How can a nanobody grip a surface where oily side chains lie among acidic, basic and neutral polar ones? That is the problem at this site on a YueH-like protein from Bacillaceae: covering nonpolar groups is generally favorable, but burying a charge without a partner is costly.

Target sequence: MKVRKANIIHNGEEIRNVYIYENKKEEYILVAVPQLEWSKIIKYEEINDKTREHLQNSIAKRSNENIAISLSSKITQWILEM

Starting nanobody: QVQLQESGGGLVQPGGSLRLSCAASGFTDDNYLMYWVRQAPEKGLEWVSTIRINRGRKYYKDSVKGRFTVSRDNAKNTLYLQMNSLKPEDAAQYYCARALYYSVVTLEFAYRGQGTQVTVSS

Here is the predicted structure of the unmutated complex.
């Protein structure tokens, strides 16, 4: 499991840690941001050019658009780096 | 120092195939992502495919999945894009790239080549 540092500040709050777990055998990635009470399971087959937008929409339900844009971009890049 | 050179573009009919090559030099590490992106006339850059060097993990734009295959020959430092079942909408200038920034949405790449043209006409 990897912990990535988002370092996103909004309204005096800082989103620091993003937790990324990869299960290579079952071919999925779990991403969690406890500070937002948000998580998502992403299957390898679901990773494509729409992944960032899907993550952004999901994160926005637990936060705001500014945080969702920044986090979705960082998380998508980190998933590709796995 | 870092150089990327695309080749292998050309004119094909719908349903045809092409193999693009990207010769890379000047990279000193093996822990990076390589991308194929494309740009059609009057459109922005579009992400096509990504490969993780050393791990070989590959990802594709949804519309090319099953038709395109990215691969790498580590001995030659060359990235390939095998494009099968080509469609008119695949026509574009194709670039290989390495991102300095961690966002595929912005498509801001520190290094990319001059590109190679793919034309698909009936």

The structures and effects on binding described here are a computer model's presumably reasonable guesses, not measurements. Numbering is sequential along each chain, not by an antibody scheme. Residues belong to the binder unless marked as the target's, and CDR1 to CDR3 are its binding loops.

## Step 1

Y35 in CDR1 hydrogen-bonds to target Q77, and Y59 in CDR2 rests against target I47 and L80. What do Y35->N and Y59->I do?

Prediction: The variant scores below the starting design, which remains the current lead. It cannot be placed reliably, perhaps because the shorter side chains leave gaps.

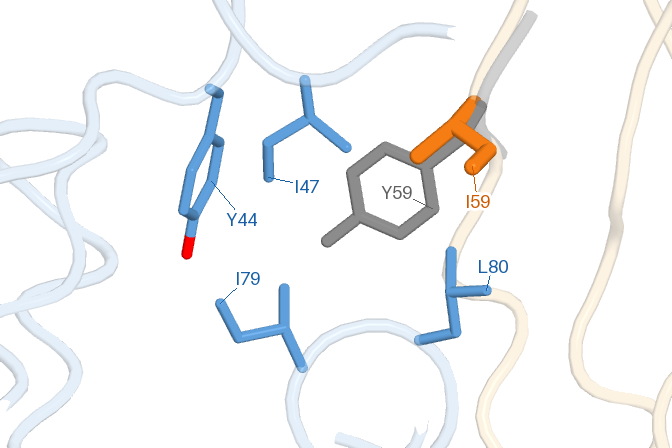
Y59->I near target I47 and L80, with the old side chain gray, the new one orange and target residues blue. Dashes in these pictures mark polar contacts in a single prediction; the discussion ignores those that don't recur across predictions.

## Step 2

L33 in CDR1 touches target L80 and E81. R55 in CDR2 hydrogen-bonds to the backbone of target M82, near the positive target K2. How do L33->H and R55->K fare?

Prediction: The modelled interaction gets weaker. No dependable pose emerges to explain why.

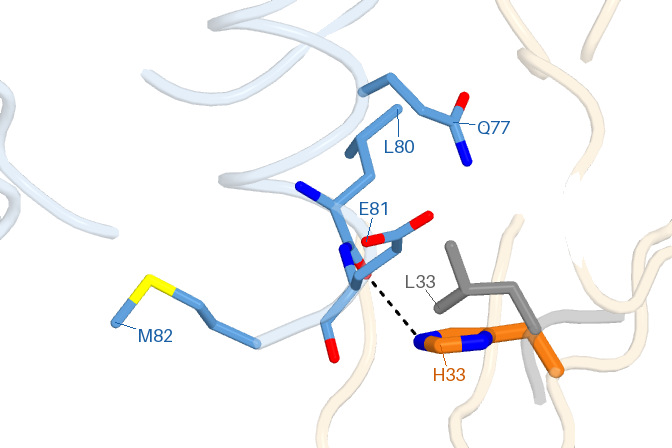
L33->H beside target L80 and E81.

## Step 3

In CDR3, Y101 has no lasting contact and S103 grazes target Q77. What follows from Y101->S and S103->Y?

Prediction: Expected affinity hardly changes, so the current lead stays. S101 brushes target Q77 and Y103 lies against target T76, apparently adding little.

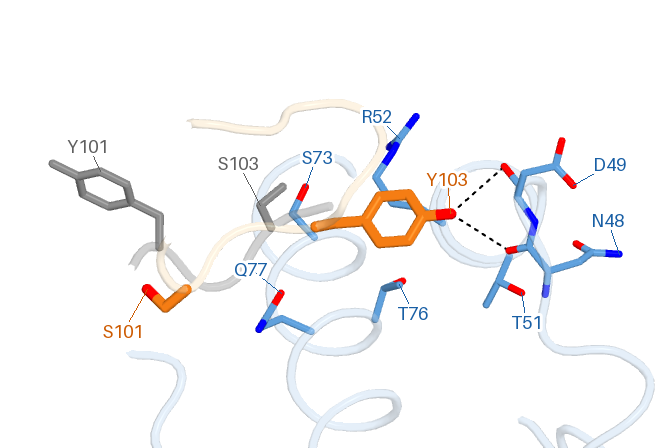
Y101->S and S103->Y with target T76 and Q77.

## Step 4

L33 contacts target L80 and E81, while I53 in CDR2 has no steady partner. What happens with L33->A and I53->R?

Prediction: This is a better predicted binder and becomes the current lead. A33 still touches target E81, Y35 switches its hydrogen bond from target Q77 to E81, and R52 gains packing against target M82. R53 finds no steady partner. Alanine may give its neighbors room to settle, though neither edit is tested alone.

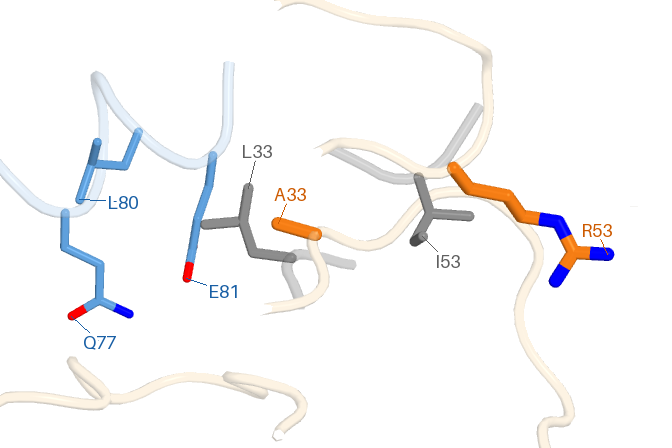
L33->A and I53->R with target Q77, L80 and E81.

## Step 5

In CDR2, R52 touches target E81 and M82, hydrogen-bonding to the latter's backbone. R57 forms a salt bridge with target E22 and both packs against and hydrogen-bonds to target Y44. What about R52->K and R57->N?

Prediction: The pair is expected to reduce affinity. K52 touches target M82 and bonds to the backbone of target I79. N57 hydrogen-bonds to target E22 and Y44 but, being neutral, loses the salt bridge, a plausible part of the cost.

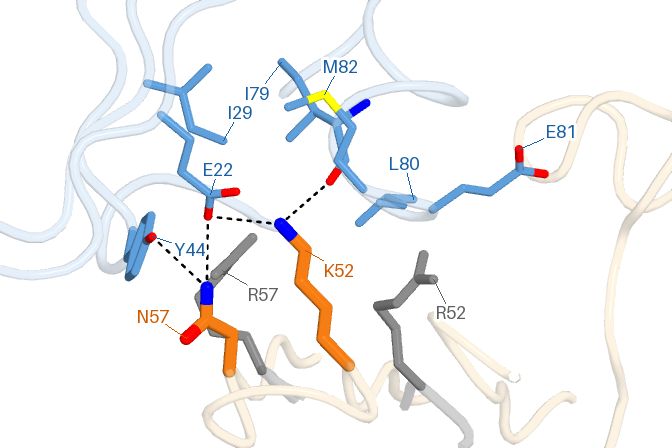
R52->K and R57->N among target E22, Y44, I79 and M82.

## Step 6

Y35 touches and hydrogen-bonds to target E81, and T50 in CDR2 meets target L80. How do Y35->F and T50->Y compare?

Prediction: The variant scores far below the current lead and has no convincing pose. Phenylalanine lacks the bonding hydroxyl, and tyrosine may crowd target L80. Either could be responsible.

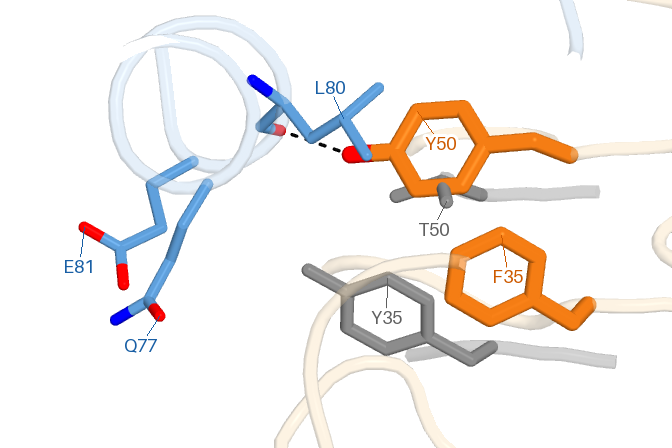
Y35->F and T50->Y near target Q77, L80 and E81.

## Step 7

R57 engages target E22 and Y44, while Y59 covers target I47 and L80. What comes of R57->L and Y59->I?

Prediction: The design is predicted to bind more weakly. I59 keeps those partners and L57 still touches target Y44, but the salt bridge and hydrogen bond from position 57 vanish. Packing alone may not replace them.

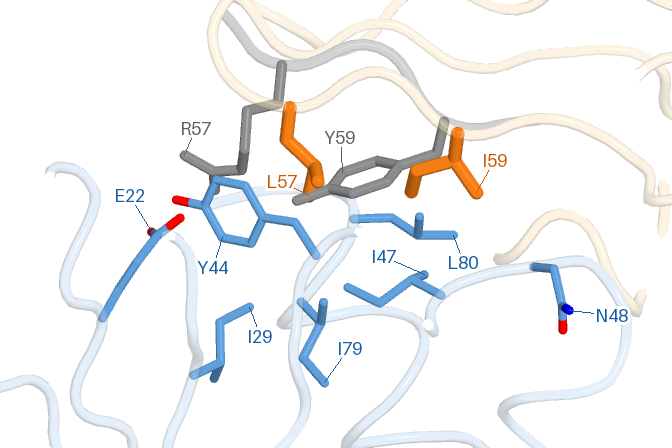
R57->L and Y59->I with target E22, Y44, I47 and L80.

## Step 8

Y59 lies against target I47 and L80, and the S103 backbone now hydrogen-bonds to target Q77. What is the effect of Y59->M and S103->T?

Prediction: The modelled interaction gets much weaker, with no reliable placement. Flexible methionine may be a poor substitute for a flat ring, or branched threonine may disturb CDR3.

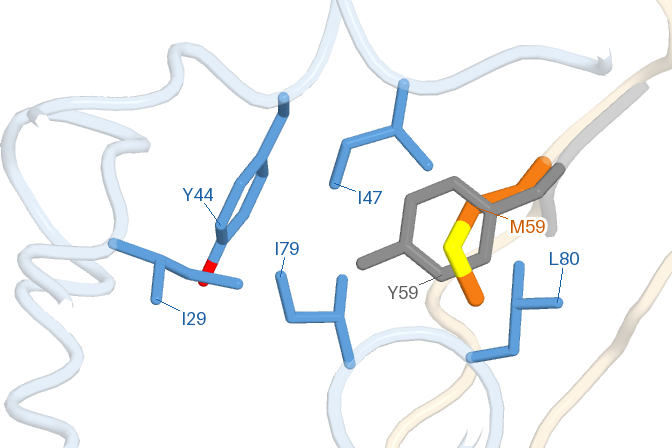
Y59->M near target Y44, I47 and L80.

## Step 9

Starting from those same contacts with target I47, L80 and Q77, how do Y59->L and S103->T perform?

Prediction: This is a far poorer predicted binder than the current lead, and its pose is uncertain. Because this step and the previous one share S103->T, the loss cannot be pinned on position 59.

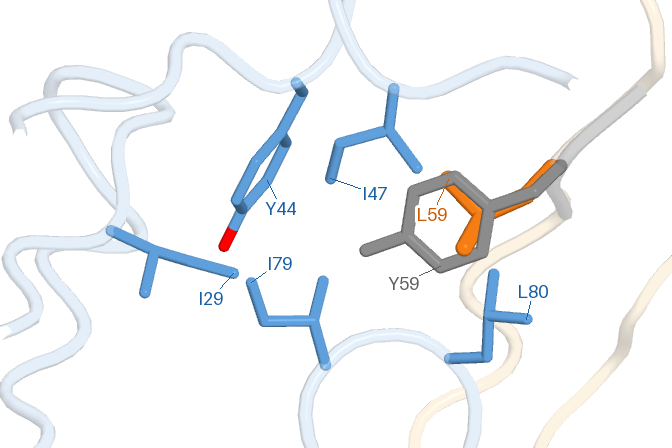
Y59->L beside target Y44, I47 and L80.

## Step 10

A33 touches target E81, and Y59 meets target I47 and L80. Where do A33->K and Y59->V leave the design?

Prediction: They are expected to reduce affinity sharply. No trustworthy pose shows whether lysine pairs with target E81. It may be too bulky here, or valine too small to replace the ring.

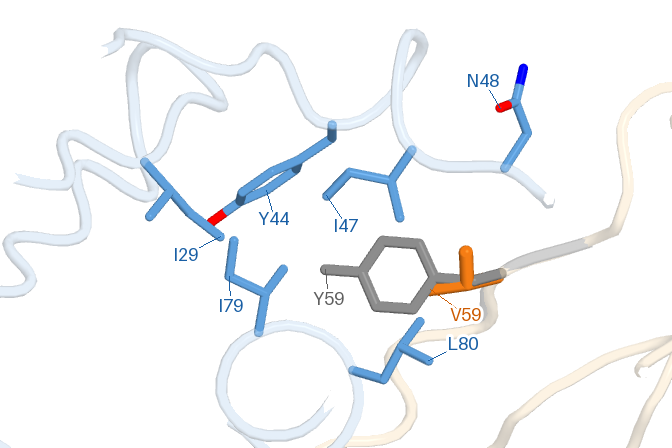
Y59->V near target I47 and L80, with the variant laid onto the earlier design's pose.

## Step 11

In CDR3, A99 skims target Q77 and E81, and Y102 only just reaches target Q77. What do A99->G and Y102->F bring?

Prediction: The variant scores above the current lead and replaces it. G99 grazes target E81, while Y35 and the F102 backbone gain hydrogen bonds to target Q77. Y35 also meets target L80, although R57 loses its bonds to target E22 and Y44. Trimming both side chains may let the loops reseat.

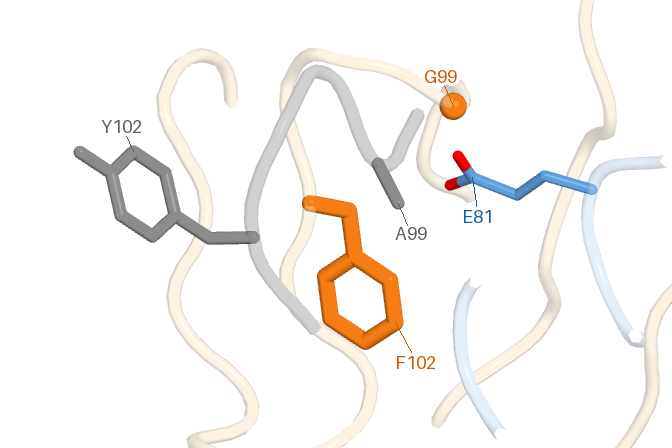
A99->G and Y102->F with target E81, the old binder laid onto the new pose.

## Step 12

R53 now sits near the like-charged target K2, and V105 in CDR3 touches target R52 and S73. How do R53->Y and V105->N fare?

Prediction: The variant scores about level with the current lead and is not kept. Y53 has no steady contact, N105 still touches target R52, and R57 trades target E27 for E22. Any relief from repulsion may be offset elsewhere, as Y35 loses its bond to target Q77.

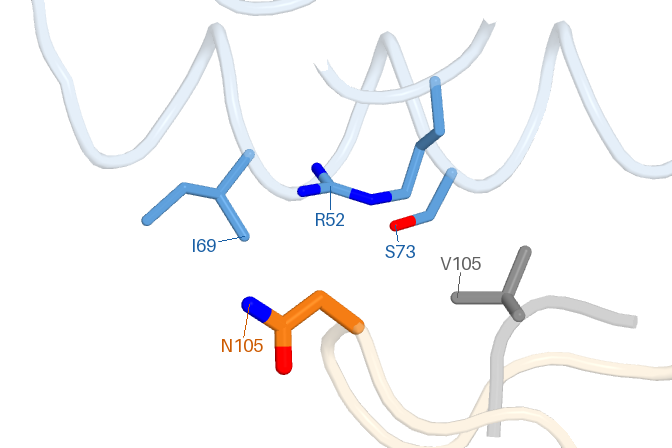
V105->N near target R52, I69 and S73, the old binder laid onto the new pose.

## Step 13

R52 now forms a salt bridge with target E22 and touches target L80 and M82. R57 pairs with target E27 and leans on target Y44. What follows from R52->F and R57->F?

Prediction: Binding is predicted to be far weaker, and no clear pose emerges. Uncharged rings cannot form either salt bridge, which likely explains the loss.

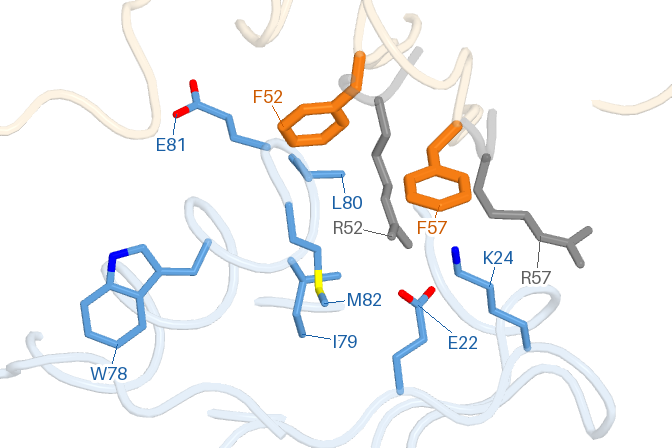
R52->F and R57->F near target E22, L80 and M82, with the variant laid onto the earlier design's pose.

## Step 14

With R52 paired to target E22 and R53 close to target K2, what happens after R52->E and R53->Y?

Prediction: The design scores far below the current lead and cannot be positioned with confidence. Since R53->Y is tolerated in step 12, the likelier cause is a negative charge facing target E22.

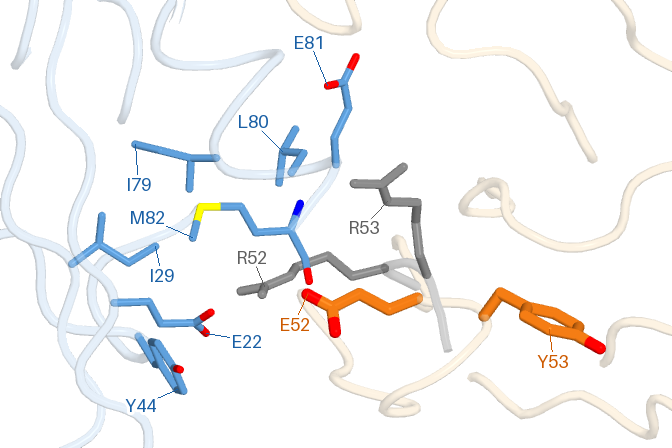
R52->E and R53->Y with target E22, E81 and M82.

## Step 15

Y59 nestles against target Y44, I47 and L80. V104 in CDR3 touches target Q77 and L80, its backbone bonding to the former. What do Y59->F and V104->G do?

Prediction: Together they are expected to enhance affinity, and both enter the current lead. F59 keeps the same partners, suggesting that the hydroxyl is dispensable. The G104 backbone bonds to target S73, L100 engages target Q77 as Y35 and F102 lose their bonds to it, and R52 bonds to the backbone of target I79. Glycine may let CDR3 rearrange.

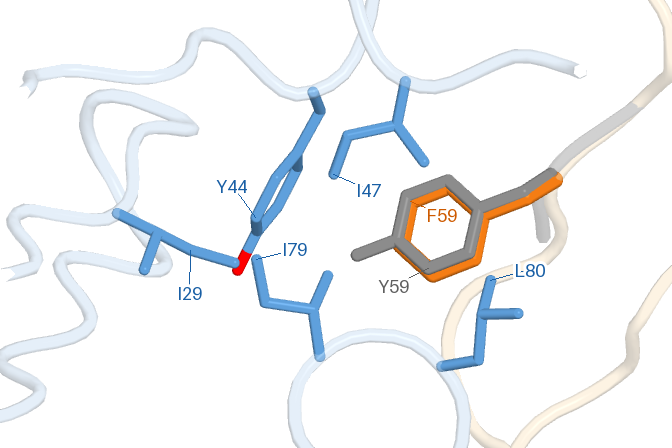
Y59->F among target Y44, I47 and L80.

## Step 16

F102 contacts target R52, S73, T76 and Q77, and the G104 backbone bonds to target S73. How about F102->Y and G104->R?

Prediction: Modelled affinity is essentially unchanged, and the current lead stands. Y102 loses target Q77, while R104 keeps the backbone bond and reaches target I69. Gain and loss may cancel.

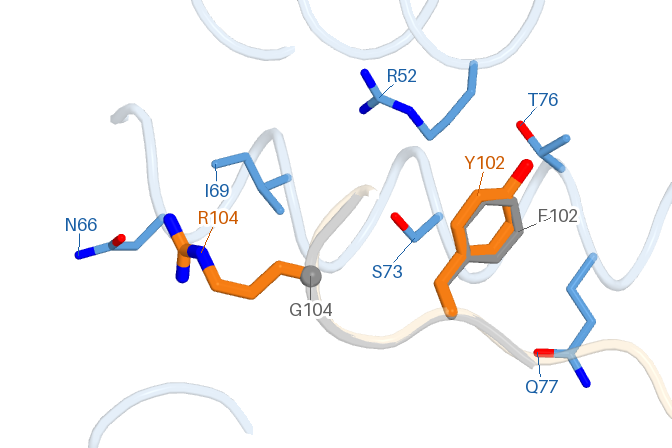
F102->Y and G104->R near target R52, I69, S73 and Q77.

## Step 17

R52 engages target E22, I79 and M82. L100 in CDR3 touches target Q77 and bonds to it through the backbone. What results from R52->Y and L100->S?

Prediction: The modelled interaction gets much weaker. Y52 hydrogen-bonds to the backbones of target I79 and L80, S100 bonds to target Q77 and E81, and R57 takes over target E22. These bonds apparently cannot make up for losing arginine's charge, leucine's bulk and the packing by A33 and T50.

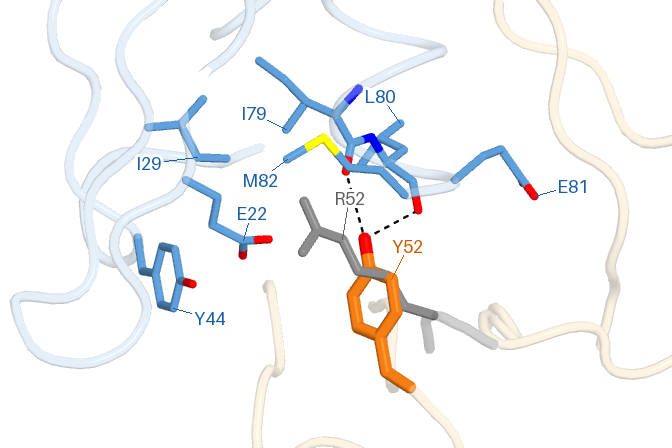
R52->Y beside target E22, I79, L80 and M82.

## What the predictions favor

The best design comes from step 15 and scores far above the start. It carries L33->A, I53->R, Y59->F, A99->G, Y102->F and V104->G.

Final sequence: QVQLQESGGGLVQPGGSLRLSCAASGFTDDNYAMYWVRQAPEKGLEWVSTIRRNRGRKFYKDSVKGRFTVSRDNAKNTLYLQMNSLKPEDAAQYYCARGLYFSGVTLEFAYRGQGTQVTVSS

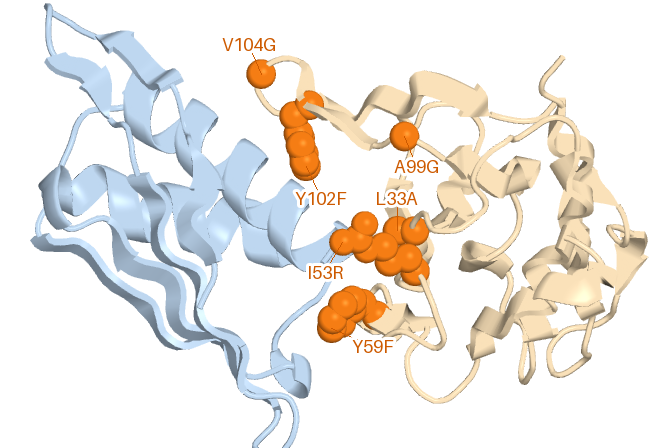
The final complex, with the target pale blue, the binder pale orange and side chains that differ from the start as orange spheres.

Because the edits come in pairs, preferences at single positions are inferences. The predictions favor arginines at 52 and 57, facing target E22 and E27, and an aromatic ring at 59 against target Y44, I47 and L80. Around target L80 and E81, they favor a small residue at 33, a hydrogen-bonding tyrosine at 35 and a compact side chain at 50.

In CDR3, they favor glycines at 99 and 104 alongside nonpolar L100 and F102, with backbone bonds to target S73 and Q77, though Y102 with R104 is tolerated. Framework residues W47, K61 and D62 contact target N48 and D49, but their preferences are untested.

The predictions argue against removing or reversing the charges at 52 and 57, replacing the ring at 59 with an aliphatic chain, and adding bulk at 33 or 50.